The starting design is a minibinder whose two helices lie against bis(5'-nucleosyl)-tetraphosphatase [asymmetrical].

Target: MPEIREKSCGIVLVNRGENDDSEVKFLLLHYPQGHFDFAKGHIEAGETELETAARELQEETGISEIEFYEGFREKISYQFRYEGKMIYKDVYFFIAETHETNVVLSHEHQGSGWFAYEEARKKITFDQSRKVLEKAHEYLVK

Starting binder: DELSESSKKILKILNEIMNPLNALHDFVEKEKKKAGGKNKKKYRRLLKDIDDARMFVSEAMEKQ

Co-folded model of the target and the binder:
């Protein structure tokens, strides 16, 4: 059976505040359909994964001053059949830090927020996205 | 976990719902490739909405 691969990239964006002992906050977007999730979107021709993640973040939130952390690349996957093909959809997430906490949402979102880990975990709608948050938290606390 | 008759029917219907979402995704992807400027950003956003819809269906199927 022929296969098609779709790839998106997203970003677990964190803010550590001005002090190193400030609680880490995670950015979640409140999407028009009512779910909370990270900024993400399709990779475009000629982009790297990190360029895609940064572009999607900027388009959704206006935030551009970020620094990617090394060694974190986590995947959400799902697949389905369509027109005699297998479609594999992967979303790769990276972690980045920002000091730019003011979000200018695209006008379609219901809102956004900076949440501590436990609150973010409760708000995230999709199980696979919640697992990405959990792995990001594990990365940040080691 | 179980292959109950109800679970089988729910899975069948969820899979049928996935088909028009995939058809829409394919069409909008093609329109995005032809588009420029503001229209390309509009289609990028629509693809993200379709992806989220497919994720909702996919997670519902996994829970059967």

The binder's first helix rests on target Phe80 and Tyr82. Its second runs from an acidic patch (target Glu44, Glu56, Glu59 and Glu60), past target His42 and His35, to target Tyr78 and Phe126. All structures and binding outcomes here are computed predictions, with no experimental measurements behind them. Each trial is compared with the parent sequence, the best design up to that point.

## Trial 1: D51P/E59R

In the second helix, binder Asp51 bonds with target His42, Tyr78 and Lys89, while binder Glu59 hydrogen-bonds to the backbone of target Asp127 and Gln128. The predicted loss is large. No reliable placement emerges, so new contacts cannot be read. Proline may distort the helix, and arginine cannot accept hydrogen bonds as glutamate does.

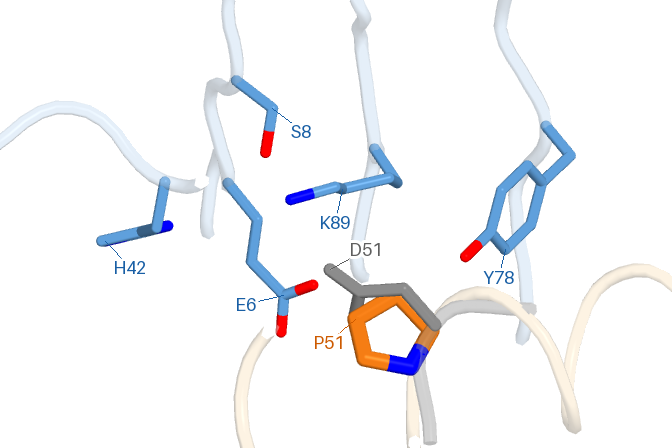
D51P near target His42, Tyr78 and Lys89, with the old side chain gray, the new one orange and target residues blue. In every panel, a dashed line is a polar contact in that particular model; the text counts only contacts that most of the models share.

## Trial 2: A23M/M55F

Binder Ala23, in the first helix, touches target Tyr82; Met55, in the second, nestles against target Ile76, Tyr78 and Phe126. The modelled interaction gets weaker. Met23 adds a backbone hydrogen bond with target Tyr82, and Phe55 also reaches target Gln128. These contacts do not explain the loss, though a rigid ring may fit less well than flexible methionine.

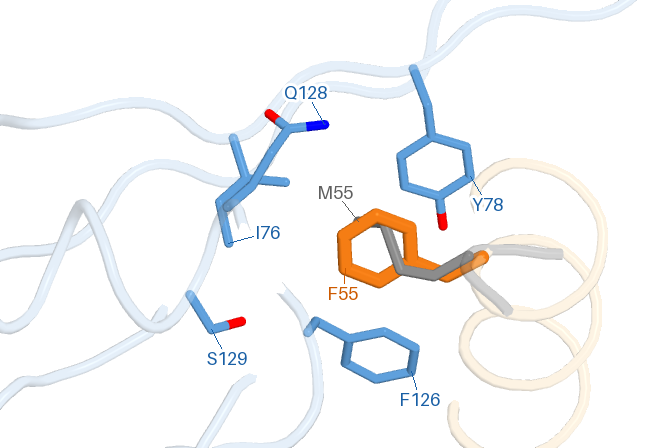
M55F among target Ile76, Tyr78, Phe126 and Gln128.

## Trial 3: D52F/M55R

Binder Asp52, in the second helix, hydrogen-bonds to target His35 and pairs with Lys40, while binder Met55 occupies its hydrophobic patch. The pair is predicted to impair binding. Phe52 meets target Tyr31 but forfeits both polar bonds; Arg55 pairs with target Asp37 and leaves Ile76. Swapping polar and nonpolar character probably mismatches one or both sites.

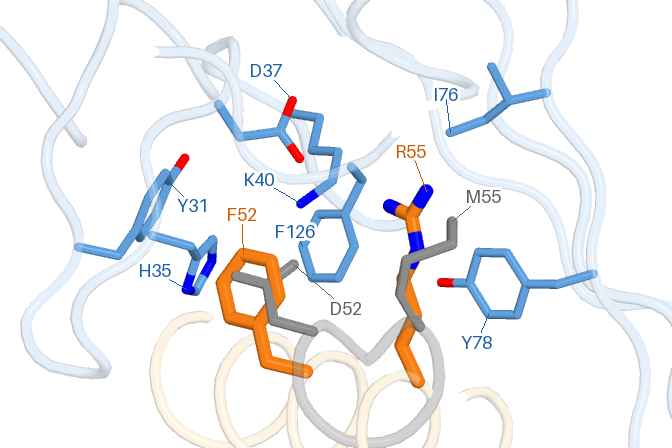
D52F and M55R near target His35, Asp37, Lys40 and Phe126.

## Trial 4: F56L/E59Y

Binder Phe56 lies against target His35, Thr125 and Phe126, a helical turn from binder Glu59 and its backbone bonds. This variant is predicted to bind far more weakly. Both replacements retain only target Phe126, suggesting that nonpolar contact there cannot replace the broader packing and hydrogen bonds.

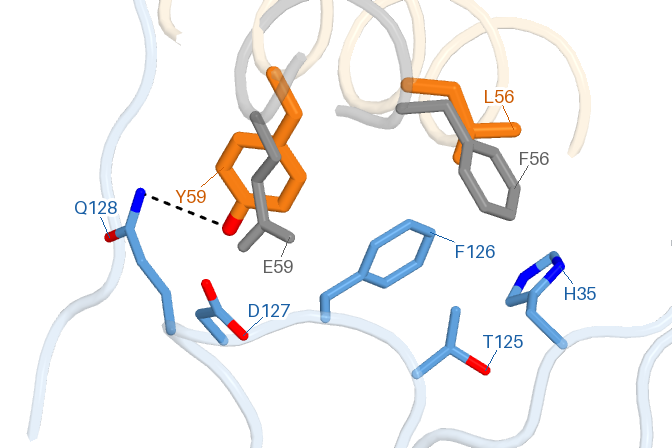
F56L and E59Y beside target His35, Phe126 and Asp127.

## Trial 5: M18R/L47N

Binder Met18, in the first helix, touches target Phe80; Leu47, in the second, touches target His42. A large predicted loss follows. Arg18 keeps target Phe80 and bonds to the Gln79 backbone, while Asn47 only grazes target His42. Putting polar groups in these hydrophobic positions may be costly.

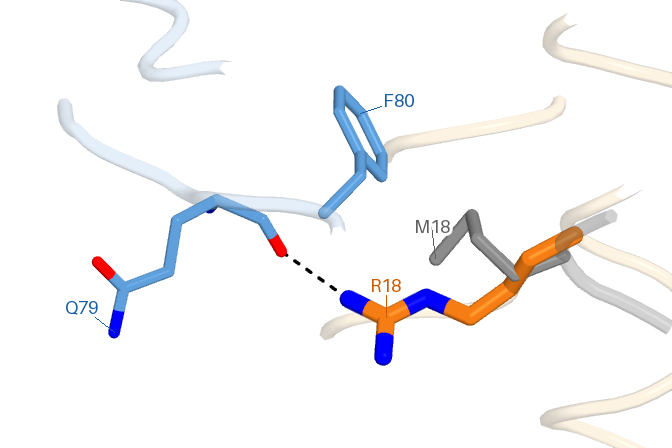
M18R next to target Gln79 and Phe80.

## Trial 6: R44G/E59D

Binder Arg44, in the second helix, forms salt bridges with target Glu44 and Glu59, while the binder's own Glu59 holds the target backbone. The edits are expected to reduce affinity. Gly44 has no lasting contact, and Asp59 merely brushes target Tyr78 and Phe126. Aspartate keeps the charge but seems too short for the backbone bonds.

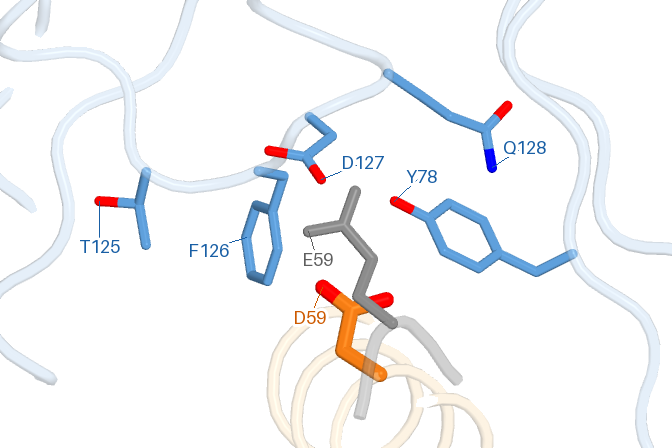
E59D near target Phe126, Asp127 and Gln128.

## Trial 7: A23F/R54Y

Binder Ala23 touches target Tyr82, and binder Arg54, in the second helix, pairs with target Glu6 and leans on Phe80. The modelled interaction gets much weaker. Phe23 scarcely reaches target Tyr82. Tyr54 meets target Tyr78, Phe80 and Lys89 but loses the salt bridge, while binder Glu29 approaches target Glu6, possibly adding repulsion.

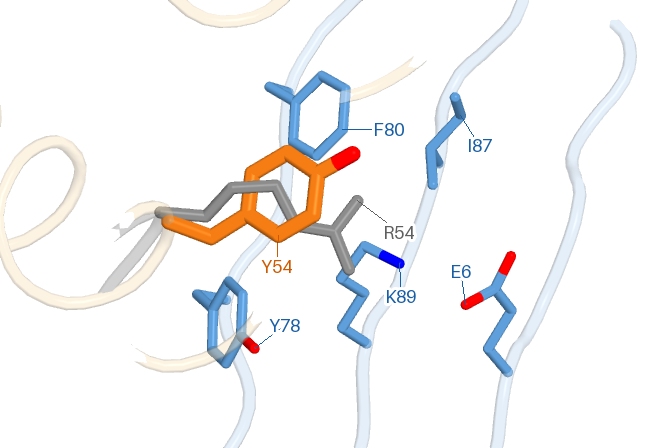
R54Y among target Glu6, Tyr78, Phe80 and Lys89.

## Trial 8: N22M/K48R

Binder Asn22, in the first helix, touches target Tyr82; Lys48, in the second, pairs with target Glu56 and Glu60. The result is a predicted gain, and this becomes the parent sequence. Met22 spreads across target Phe80, Tyr82 and Ile87, and Arg48 adds a salt bridge to target Glu59. Better hydrophobic coverage and arginine's broad charged group could each contribute.

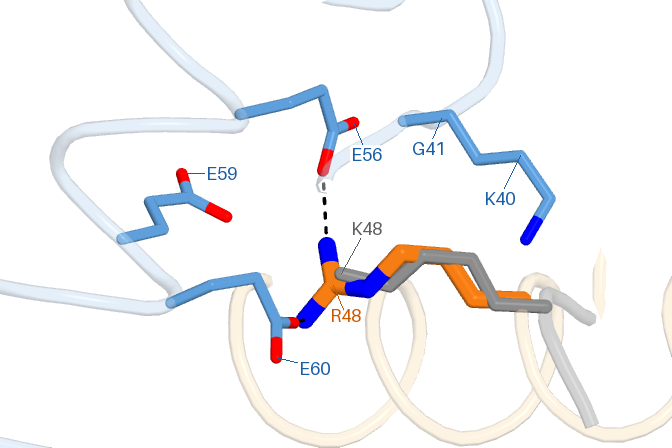
K48R facing target Glu56, Glu59 and Glu60.

## Trial 9: D52S/S58V

Binder Asp52 bonds with target His35 and Lys40 but sits near the like-charged Asp37; binder Ser58, in the second helix, touches target Tyr78. Predicted binding is essentially unchanged, so the parent sequence stays. Ser52 keeps the histidine bond and Val58 the tyrosine contact. Losing attraction and repulsion together at position 52 may roughly cancel out.

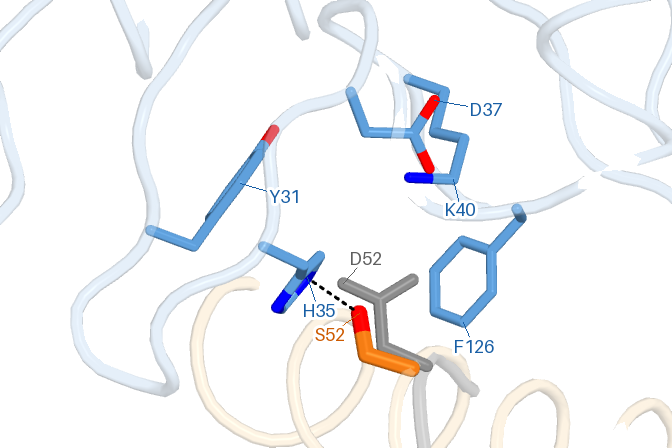
D52S near target His35, Asp37 and Lys40.

## Trial 10: R44M/D52E

Binder Arg44 engages target Glu44 and Glu59, and binder Asp52 engages target His35 and Lys40. These edits are predicted to impair binding severely. Met44 touches target Glu44 without a salt bridge. Glu52 keeps its bonds and extends to target Tyr31 and Gln33, while binder Phe56 loses target Thr125. Lost charge pairing and crowding are both plausible causes.

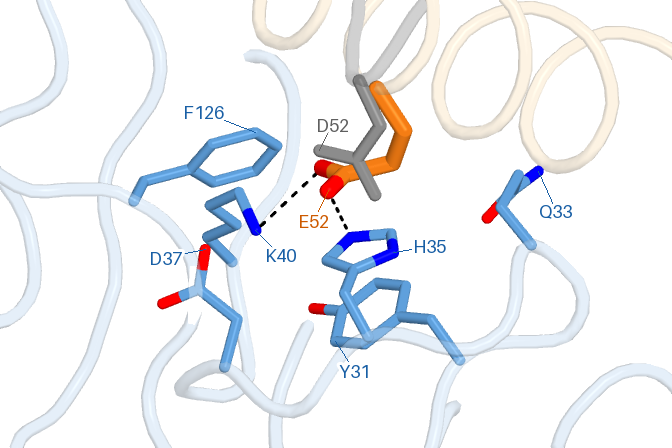
D52E beside target Tyr31, Gln33, His35 and Lys40.

## Trial 11: M22W/R54W

Binder Met22 covers target Phe80, Tyr82 and Ile87, and binder Arg54 pairs with target Glu6. The variant is predicted to bind more weakly. Trp22 additionally reaches target Ile4 and Glu6, but Trp54 gives up the salt bridge. As with Tyr54, binder Glu29 nears target Glu6, which suggests that positive charge is useful here.

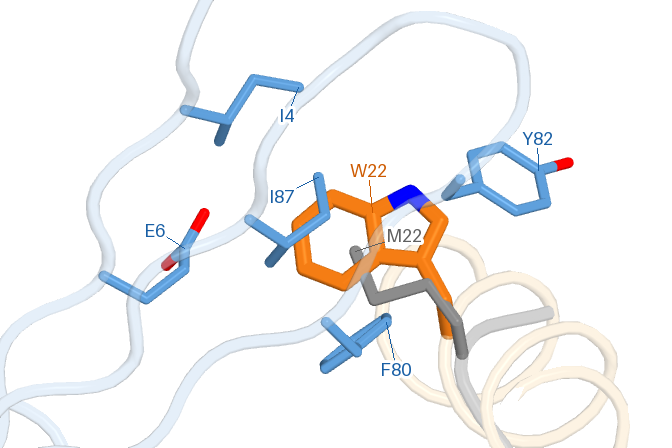
M22W against target Ile4, Glu6, Phe80, Tyr82 and Ile87.

## Trial 12: R44Q/D52E

Binder Arg44 again starts in the acidic patch, and binder Asp52 beside target His35 and Lys40. The predicted loss is large. Gln44 finds no stable partner, and Glu52 repeats its trial 10 contacts. Neutral polarity apparently cannot rescue this combination, though the shared glutamate may be responsible for much of the drop.

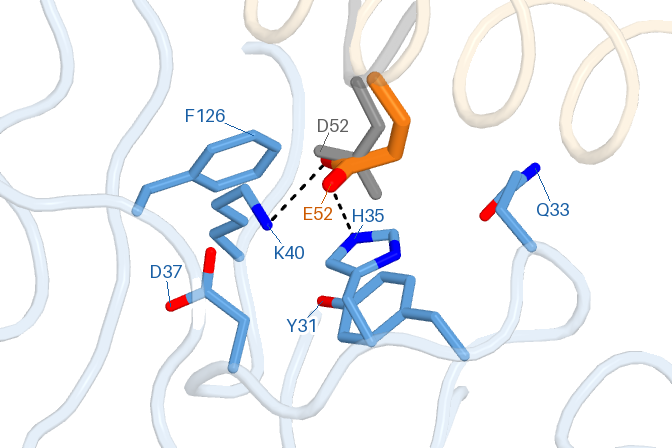
D52E near target His35, Asp37 and Lys40.

## Trial 13: D52R/E59D

Binder Asp52 bonds with target His35 and Lys40, and binder Glu59 with the backbone of target Asp127 and Gln128. The changes are expected to reduce affinity sharply. Arg52 trades its bonds for a salt bridge with target Glu108, and Asp59 retains only target Phe126. Binder Arg48 also loses its pairing with target Glu60, so the disruption seems to spread.

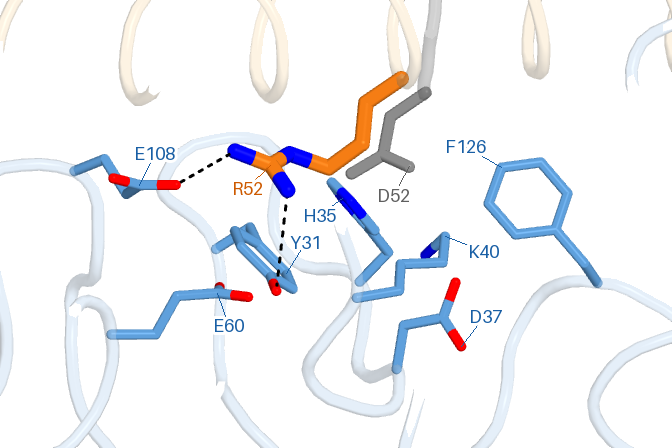
D52R among target His35, Lys40, Glu60 and Glu108.

## Trial 14: R45I/F56V

Binder Arg45, in the second helix, only skims target Glu60, Ser106 and Glu108; binder Phe56 spans target His35, Thr125 and Phe126. The modelled interaction gets far weaker. Ile45 touches target Glu108, and Val56 keeps only target Phe126. Valine probably underfills the site, although removing a positive charge near acidic residues may also matter.

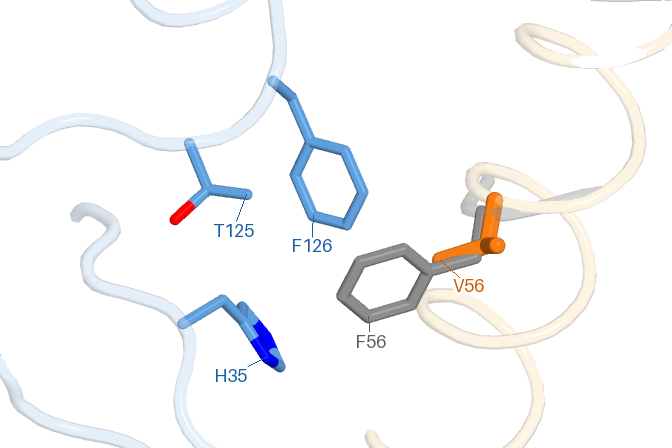
F56V beside target His35, Thr125 and Phe126.

## Trial 15: S6E/D26L

In the first helix, binder Ser6 has no regular target contact, and binder Asp26 just grazes target Tyr82. The pair is predicted to improve binding and joins the parent sequence. Binder Glu6 stays clear of the target, while Leu26 settles against target Tyr82. Nonpolar contact with that ring is a plausible explanation, but neither edit is tested alone.

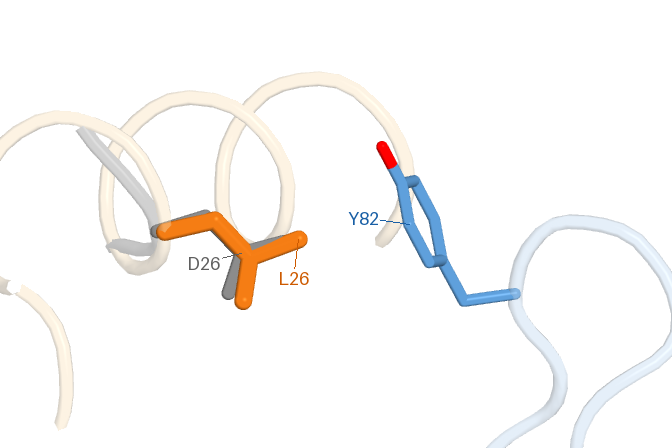
D26L next to target Tyr82.

## Trial 16: N19D/H25K

Also in the first helix, binder Asn19 touches target Tyr82, and binder His25 hydrogen-bonds to target Glu6. Predicted affinity holds about level, and neither edit is kept. Asp19 preserves the tyrosine contact. Lys25 pairs with target Glu6 but lies near target Lys89, where repulsion may offset the attraction.

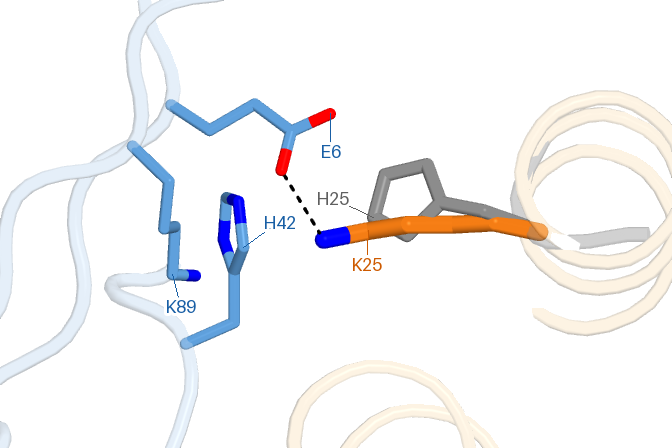
H25K near target Glu6, His42 and Lys89.

## Trial 17: L47M/D51G

Binder Leu47 now only brushes target His42, while binder Asp51 bonds with target His42 and Lys89, close to the acidic Glu6. The modelled interaction hardly changes, leaving the parent sequence in place. Met47 rests on target His42, and Gly51 makes a backbone hydrogen bond with target Tyr78. These contacts and reduced repulsion may compensate for aspartate's lost bonds.

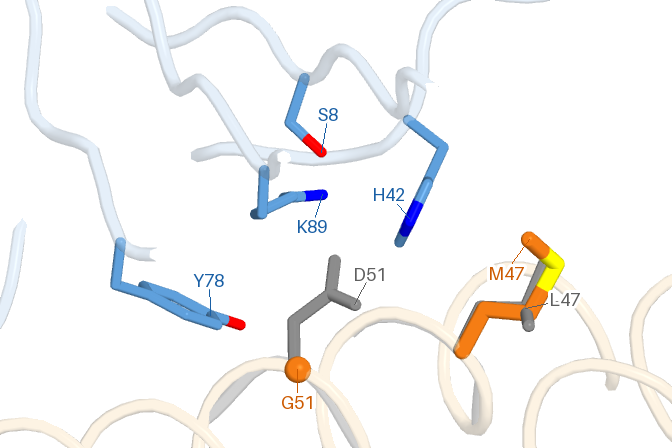
L47M and D51G around target His42, Tyr78 and Lys89.

## Trial 18: R44L/F56L

Binder Arg44 pairs with target Glu44 and Glu59, and binder Phe56 covers target His35, Thr125 and Phe126. A predicted loss results. Leu44 keeps only an uncharged contact with target Glu44, and Leu56 only target Phe126. Leucine seems to lack the charge suited to one site and the breadth suited to the other.

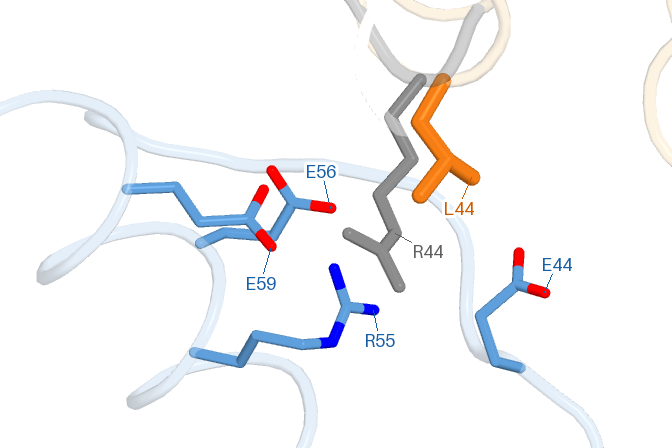
R44L facing target Glu44, Arg55 and Glu59.

## Trial 19: M22L/E59V

Binder Met22 reaches target Phe80, Tyr82 and Ile87, while binder Glu59 holds the backbone of target Asp127 and Gln128. This design is predicted to bind much more weakly. Leu22 misses target Phe80, Val59 loses the hydrogen bonds, and binder Leu26 leaves target Tyr82. Loosening on both helices probably contributes.

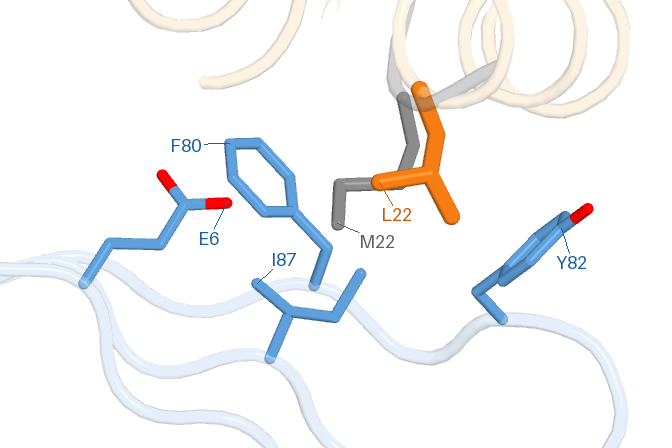
M22L near target Phe80, Tyr82 and Ile87.

## What the target wants

The best design carries S6E/N22M/D26L/K48R. It has a confidently modelled interface and is predicted to bind far more tightly than the start.

Final binder: DELSEESKKILKILNEIMNPLMALHLFVEKEKKKAGGKNKKKYRRLLRDIDDARMFVSEAMEKQ

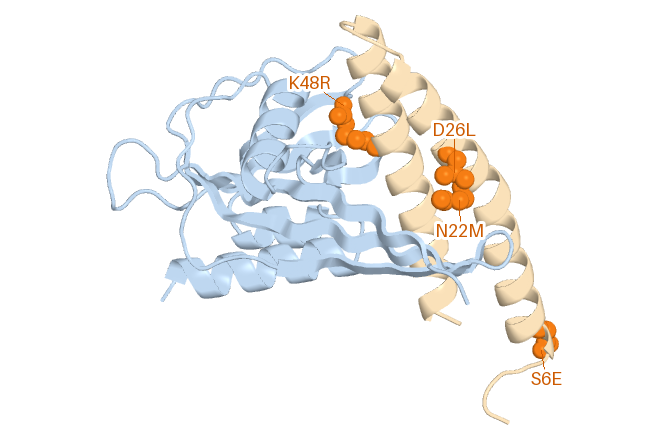
The final complex, with the target pale blue, the binder pale orange and the changed side chains as orange spheres.

Because edits come in pairs, preferences at single positions remain inferences. On the binder's first helix, the predictions favor nonpolar side chains, Met18, Met22 and Leu26, over the surface formed by target Phe80, Tyr82 and Ile87. On the second, they favor arginine at 44 and 48 for the acidic patch, and at 54 for target Glu6. Around target Phe126, they favor flexible methionine at binder position 55, an aromatic ring at 56, and glutamate at 59, long enough to reach the backbone of target Asp127 and Gln128.

Binder position 52 appears to suit a small polar residue that bonds to target His35, while positions 19, 25, 47, 51 and 58 tolerate some change. The predictions argue against proline within the second helix, longer side chains at 52, bulk at 23, smaller residues at 56, and trading the charges at 44, 54 or 59 for extra nonpolar contact.